# Designing a minibinder for a NIPSNAP family protein

The target is a NIPSNAP family containing protein from Actinomycetes, possibly a single domain of it.

Target sequence: MLYEVREYMVIPGRLSTVIELFNEVTLGLFAKHEMDLVHIGRTWIGQESLNELVYTMRFNDLAEMESKWTAFLQDPEWIAAITAKEADGPLYQSIRRRLLDPGPFDVKAG

Starting binder: MTREEAIEAMLREMERLLEKYPTKQARAVLDEFKEPYEEFREMGLLENADLYRGFVVNYEYLLRLAREAAQ

The two are predicted to dock like this:
Amino acid sequence: MLYEVREYMVIPGRLSTVIELFNEVTLGLFAKHEMDLVHIGRTWIGQESLNELVYTMRFNDLAEMESKWTAFLQDPEWIAAITAKEADGPLYQSIRRRLLDPGPFDVKAG
Amino acid sequence: MTREEAIEAMLREMERLLEKYPTKQARAVLDEFKEPYEEFREMGLLENADLYRGFVVNYEYLLRLAREAAQ
Repeated sequence: MLYEVREYMVIPGRLSTVIELFNEVTLGLFAKHEMDLVHIGRTWIGQESLNELVYTMRFNDLAEMESKWTAFLQDPEWIAAITAKEADGPLYQSIRRRLLDPGPFDVKAG
Repeated sequence: MTREEAIEAMLREMERLLEKYPTKQARAVLDEFKEPYEEFREMGLLENADLYRGFVVNYEYLLRLAREAAQ
């Protein structure tokens, strides 16, 4: 079981476009490709307040993560959407990623 | 000057600059500044240092857009 945390630094003024992209396209494609979205949110209070989007994906293993991201990124619906949303310039200043192993921690529900 | 007073001054200056240099990009930056300002003002959180830094980043970006439009 693996968790991938993604932190997108959104260029000022592009946040509404990013939210629209996720709500209209990206979240549906996560479901289509059976990619398990754990949480998603906009950073309110943190070092990157107001311009950061953070979400976590869960995968069974590295092979699944690579396979599903490859399929997502090759999906014509994704390619059309990101091309359209970035027609007026890039959405992100940077993207940070980290892959977490929760295995050593004994976390229980509830 | 408190952070809240500084953020309010930034908002007023951004509004003045947008009147002089009305662009779609600058309006988007102003809108994205104003929404959290209203929300965090109501919650009493405008003195938070991380939020202040976020407001400064957006303010400085709009100043850059206005400067480019003035050239």

All structures and binding outcomes here come from computation, not from experiments.

## 1. E39V

Binder Glu39, in helix 2, grazes the target's Arg42 and Trp44. What happens when it becomes valine?

The edit is predicted to be advantageous, and this mutant becomes the current lead. Val39 only brushes Trp44, while binder Leu51 picks up target Leu50. A nonpolar side chain probably suits the tryptophan's surroundings better than a charged one.

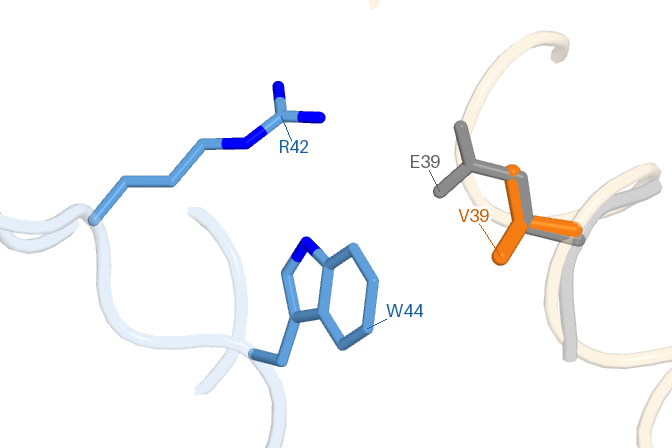
E39V beside target Arg42 and Trp44, with the old side chain gray, the new one orange and target residues blue. Throughout, dashed lines are the polar contacts of just the one model drawn; a bond that most other predictions lack is treated as absent in the text.

## 2. N58Q

In helix 3, binder Asn58 hydrogen-bonds to target Asn51. How does the longer glutamine fare?

It is computed to be unfavorable. Gln58 keeps the bond and also rests against target Pro12, so the contacts do not explain the loss.

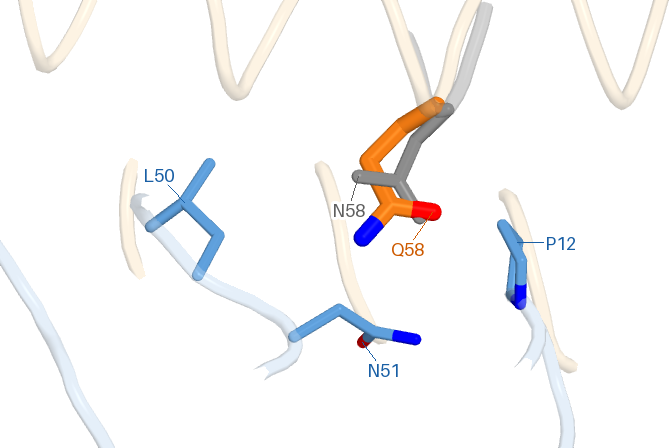
N58Q with target Pro12, Leu50 and Asn51.

## 3. F55P

Binder Phe55, also in helix 3, lies against target Leu50. What does proline do here?

The result is a large predicted loss, and the binder cannot be placed reliably on the target. Proline removes the aromatic ring and lacks the backbone NH that a helix uses for hydrogen bonding, so both packing and fold may suffer.

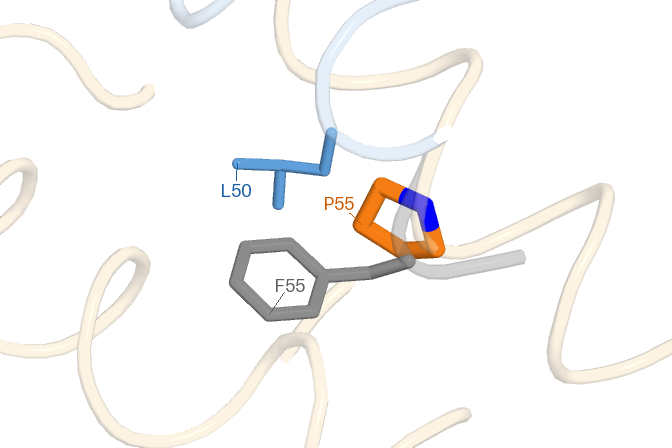
F55P with target Leu50.

## 4. L51N

Binder Leu51, in helix 3, nestles against target Ile45 and Leu50. What follows from a switch to asparagine?

The edit is predicted to be damaging. Asn51 hydrogen-bonds to target Ser49 but gives up both nonpolar contacts, and binder Asp50 loses its backbone bond to that serine. Binder Phe40 and Leu45 now reach target Leu50 and Ile45, respectively, yet apparently cannot make up for the leucine.

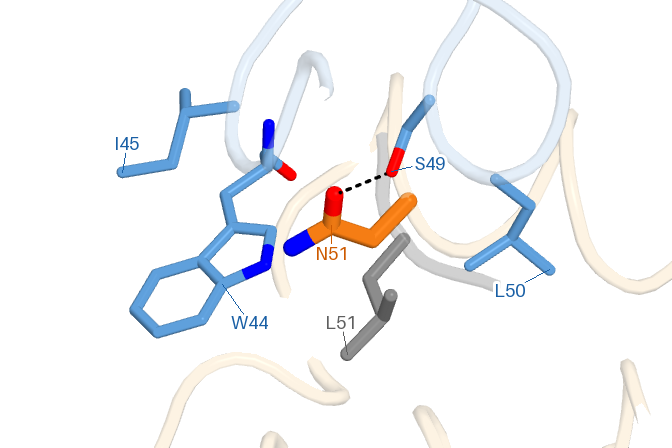
L51N with target Trp44, Ile45, Ser49 and Leu50.

## 5. V29M

Binder Val29, in helix 2, sits against target Pro12. How does methionine compare?

It is computed to be strongly unfavorable, leaving no trustworthy model of the complex. The longer side chain may crowd a spot where the helix approaches the target closely.

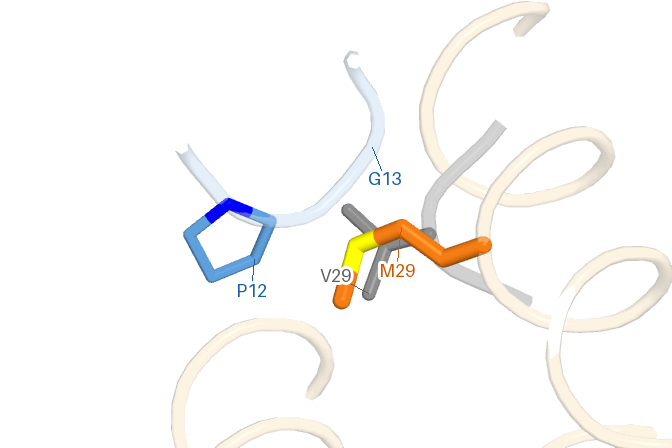
V29M with target Pro12 and Gly13.

## 6. V57I

Binder Val57, in helix 3, makes only glancing contact with target Pro12. What does isoleucine's extra carbon do?

The edit is predicted to be tolerated, with no real change, so the current lead stays. Ile57 makes no lasting contact with the target, and valine probably had little packing to lose.

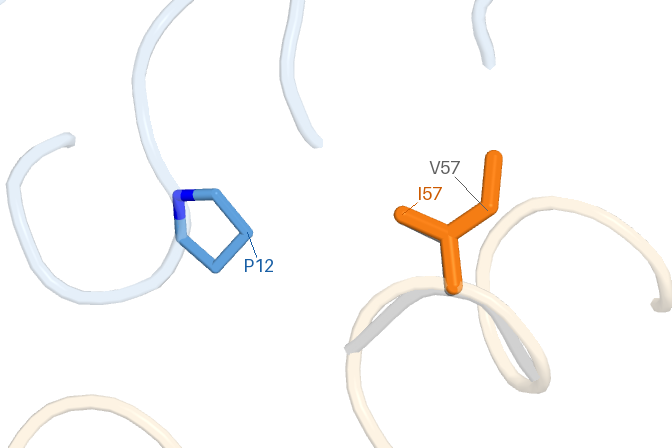
V57I with target Pro12.

## 7. L51M

Binder Leu51 still lies against target Ile45 and Leu50. What if it becomes methionine, another nonpolar residue?

This is a predicted loss. Met51 leaves both partners and merely skims target Ser49. Taken with the asparagine mutant, this suggests that leucine's branched shape matters along with its hydrophobicity.

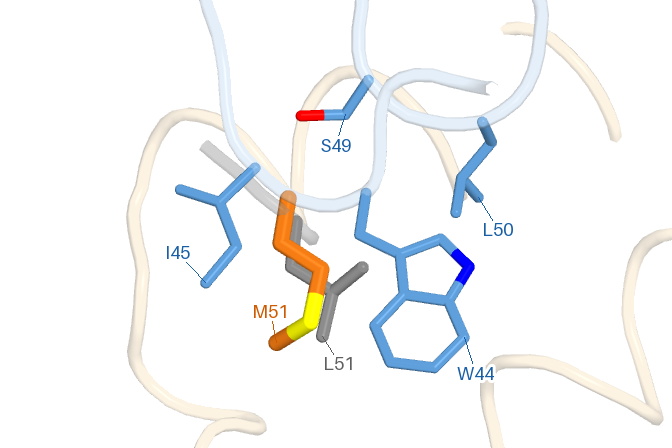
L51M with target Trp44, Ile45, Ser49 and Leu50.

## 8. V57R

Binder Val57 hardly reaches target Pro12. How does a long, charged arginine fare in its place?

The edit is computed to be favorable, and the mutant becomes the current lead. Arg57 leans on target Met9 and hydrogen-bonds to target Asn51 and the backbone of Ser49, although binder Leu51 slips off target Leu50. Arginine's reach and hydrogen-bond donors likely open up contacts unavailable to valine or isoleucine.

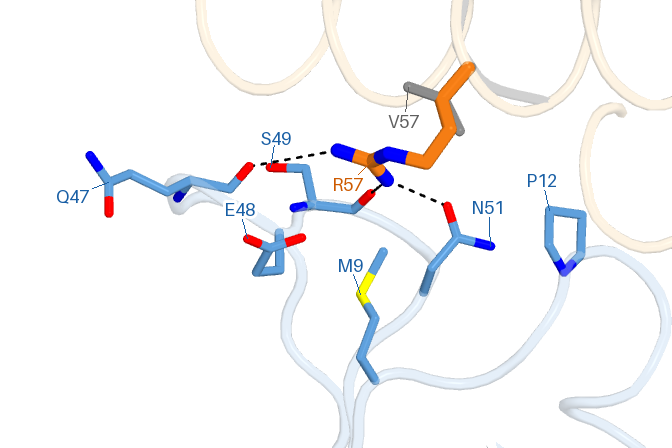
V57R with target Met9, Pro12, Gln47, Glu48, Ser49 and Asn51.

## 9. E4R/L30Y/P36D/V39L

Binder Glu4, in helix 1, and Leu30, in helix 2, have no consistent target partners. Further along helix 2, Pro36 touches target Leu50 and Val39 touches target Trp44. What comes of changing all four?

Together the edits are predicted to be advantageous, and all carry forward in the current lead. Binder Arg4 and Tyr30 stay clear of the target, and Leu39 remains on Trp44. Asp36 keeps the Leu50 contact and forms a salt bridge with target Arg42.

Elsewhere, binder Lys24 pairs with target Asp88, Phe40 meets target Leu50 and Asp50 meets target Ile45, while binder Glu32 loses a hydrogen bond to target Ser16. The new charge pairs and the removal of a helical proline could all help, but no single edit can be credited.

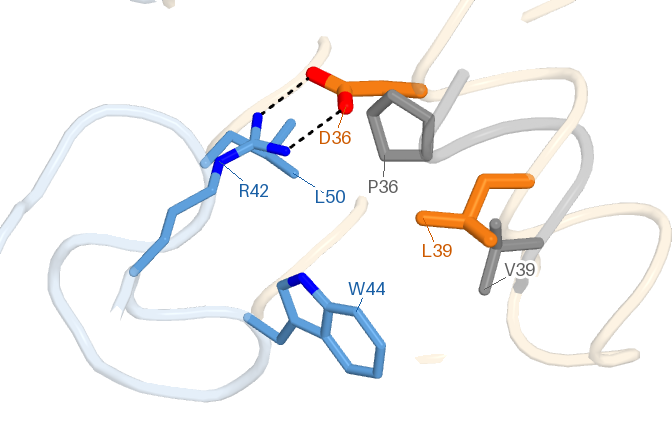
P36D/V39L with target Arg42, Trp44 and Leu50.

## 10. E32V

Binder Glu32, in helix 2, rests on target Gly13 and Leu15 and hydrogen-bonds to the backbone from Gly13 through Ser16. What is the effect of valine?

The edit is predicted to be severely damaging. Val32 only grazes target Arg42. Binder Asp36 loses target Leu50, and Arg57 trades its bond with target Ser49 for one with Gln93.

The target's Arg14 to Ser16 begin a helix, where exposed backbone NH groups welcome a negative charge. Glutamate probably caps that helix end, which valine cannot do.

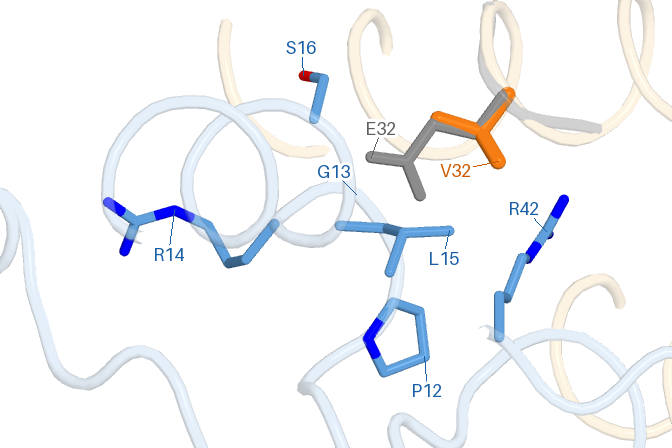
E32V with target Pro12, Gly13, Arg14, Leu15, Ser16 and Arg42.

## 11. M43F/L45V/N48W/R57K

Binder Met43, in helix 2, touches target Trp44. In the following loop, binder Leu45 brushes target Ile45 and Asn48 lies against it, while Arg57 bonds to the target's Ser49 backbone. How do these four replacements fare together?

They produce a large predicted loss. Binder Phe43 and Trp48 keep the old partners, Val45 falls out of contact, and Lys57 forms a salt bridge with target Glu48 in place of the backbone bond. Binder Asp50 also loses target Gly46, and Asp36 loses target Leu50. A looser hold on this target loop may be responsible, though the edits cannot be separated.

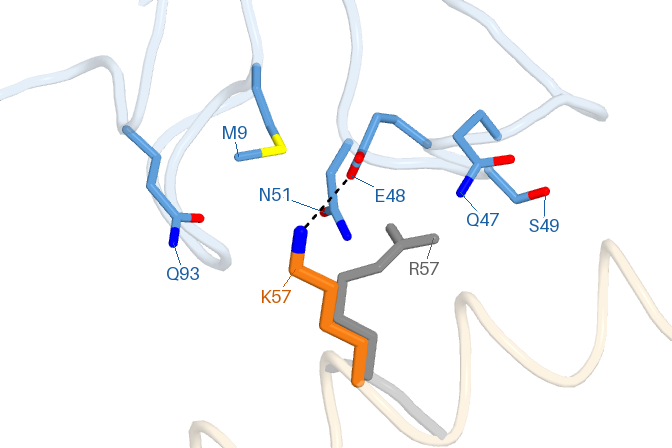
R57K with target Met9, Gln47, Glu48, Ser49, Asn51 and Gln93.

## 12. F55M

Binder Phe55 presses against target Leu50. What happens with a flexible methionine there?

The change is computed to be unfavorable. Met55 scarcely reaches Leu50, binder Asp36 loses it too, and Glu32 drops its bond to the target's Ser16 backbone. Methionine suits a helix better than proline, so this result points more directly to the value of the broad, rigid ring.

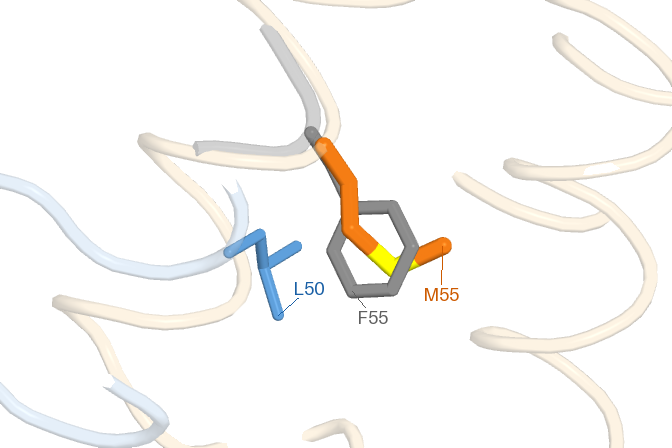
F55M with target Leu50.

## 13. L39I/M43E/N48L/R57L

Binder Leu39 and Met43 both touch target Trp44, Asn48 touches target Ile45, and Arg57 bonds to the target's Ser49 backbone. What does this set of edits do?

The mutant is predicted to bind far less well. Binder Leu48 stays on Ile45, but Ile39 only skims Trp44, and Glu43 and Leu57 lose steady contact altogether. Thinner cover over the tryptophan and the missing hydrogen bond are both plausible causes.

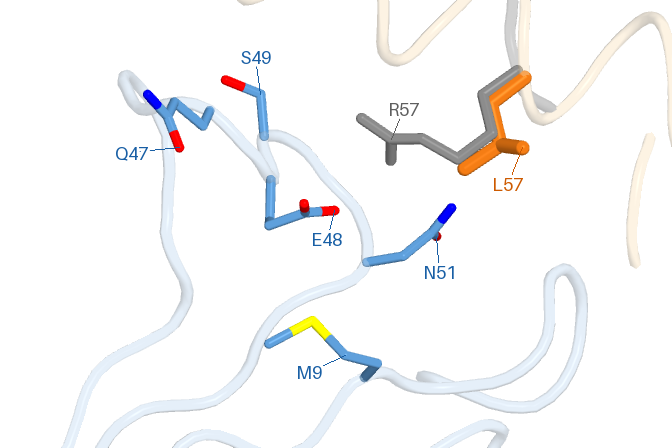
R57L with target Met9, Gln47, Glu48, Ser49 and Asn51.

## 14. E32D/D36L/L39W/L51P

Binder Glu32 holds the target's Gly13 to Ser16 backbone, and Asp36 contacts target Arg42 and Leu50. Binder Leu39 and Leu51 lie on target Trp44, with Leu51 also on Leu50. How does the design respond to all four edits?

The combination is computed to be highly unfavorable. The shorter Asp32 still bonds to target Leu15 and Ser16, but no longer to Gly13 or Arg14. Binder Leu36 keeps Leu50 without the salt bridge, and Trp39 stays on Trp44. Pro51 makes only faint contacts, and neighboring Asp50 loses its backbone bond to target Ser49. Several sites seem weakened at once, so no one edit can be blamed.

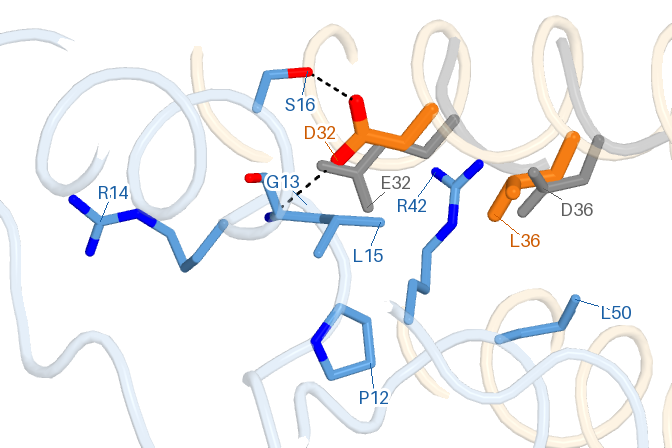
E32D/D36L with target Pro12, Gly13, Arg14, Leu15, Ser16, Arg42 and Leu50.

## 15. K24Y/E32Y/L39V/D50V

In helix 2, binder Lys24 pairs with target Asp88, Glu32 bonds to the target's Gly13 to Ser16 backbone, and Leu39 touches target Trp44. In helix 3, binder Asp50 contacts target Ile45, Gly46 and Ser49. What follows when these become tyrosines and valines?

The predicted loss is large, and no dependable binding arrangement emerges. Removing Glu32 may be enough, given the E32V result, but the other edits could contribute.

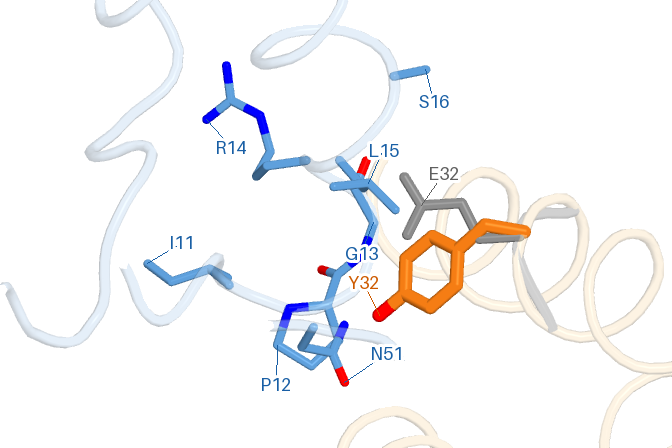
E32Y, laid onto the earlier design's pose, with target Ile11, Pro12, Gly13, Arg14, Leu15, Ser16 and Asn51.

## 16. L39Y

Binder Leu39 rests against target Trp44. How does an aromatic tyrosine compare?

The edit is predicted to be damaging. Tyr39 still lies against Trp44, so the contacts offer no clear explanation. Its bulk or its hydroxyl may fit less comfortably than leucine's compact side chain.

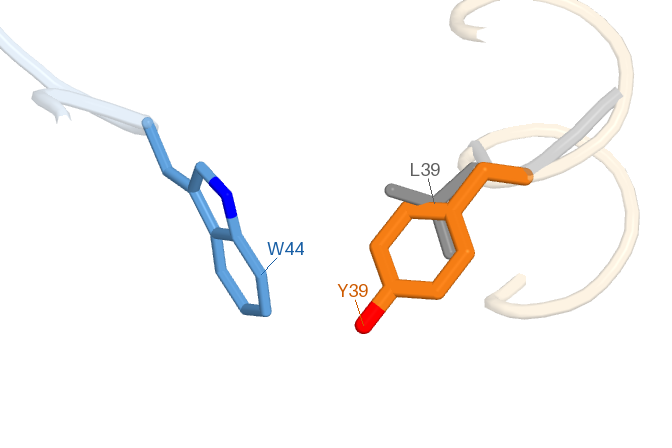
L39Y with target Trp44.

## What this target wants from a binder

The best design overall is mutant 9, which differs from the start by E4R/L30Y/P36D/E39L/V57R. It is predicted to bind far better than the starting binder, with a confidently modelled interface.

Final binder: MTRREAIEAMLREMERLLEKYPTKQARAVYDEFKEDYELFREMGLLENADLYRGFVRNYEYLLRLAREAAQ

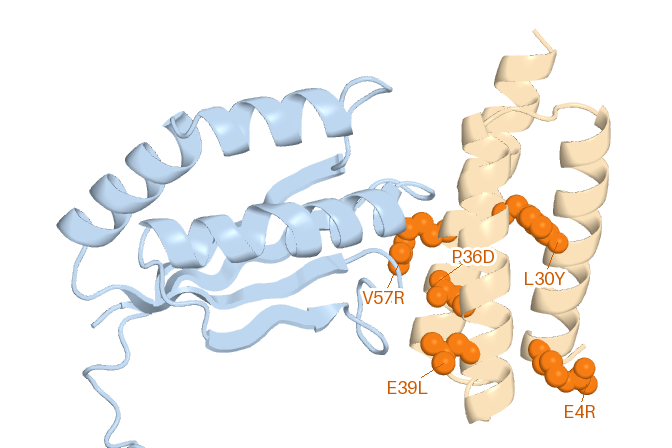
The final complex, with the target pale blue, the binder pale orange and side chains that differ from the start shown as orange spheres.

The predictions favor glutamate at binder position 32, bonded to the target's Gly13 to Ser16 backbone. Nearby, they prefer compact Val29 to methionine against target Pro12, and Asn58 to glutamine against target Asn51. Binder Ala28 and Tyr61, never varied, complete the cover over target Ile11 to Gly13.

Around target Trp44 and Leu50, the predictions favor well-fitted nonpolar side chains: leucine at binder position 51, phenylalanine at 55 and a modest aliphatic residue at 39, supported by Phe40 and Met43. At binder position 57, they favor arginine, which reaches the target's Ser49 backbone.

The best design also pairs binder Lys24 with target Asp88 and Asp36 with target Arg42, and sets binder Asn48 and Asp50 against the target loop around Ile45. These positions were only edited in combinations, so their individual value is uncertain.

The predictions argue against removing Glu32's carboxylate, putting proline at binder position 55, swapping Leu51 or Phe55 for methionine, making position 51 polar, or placing tyrosine at 39.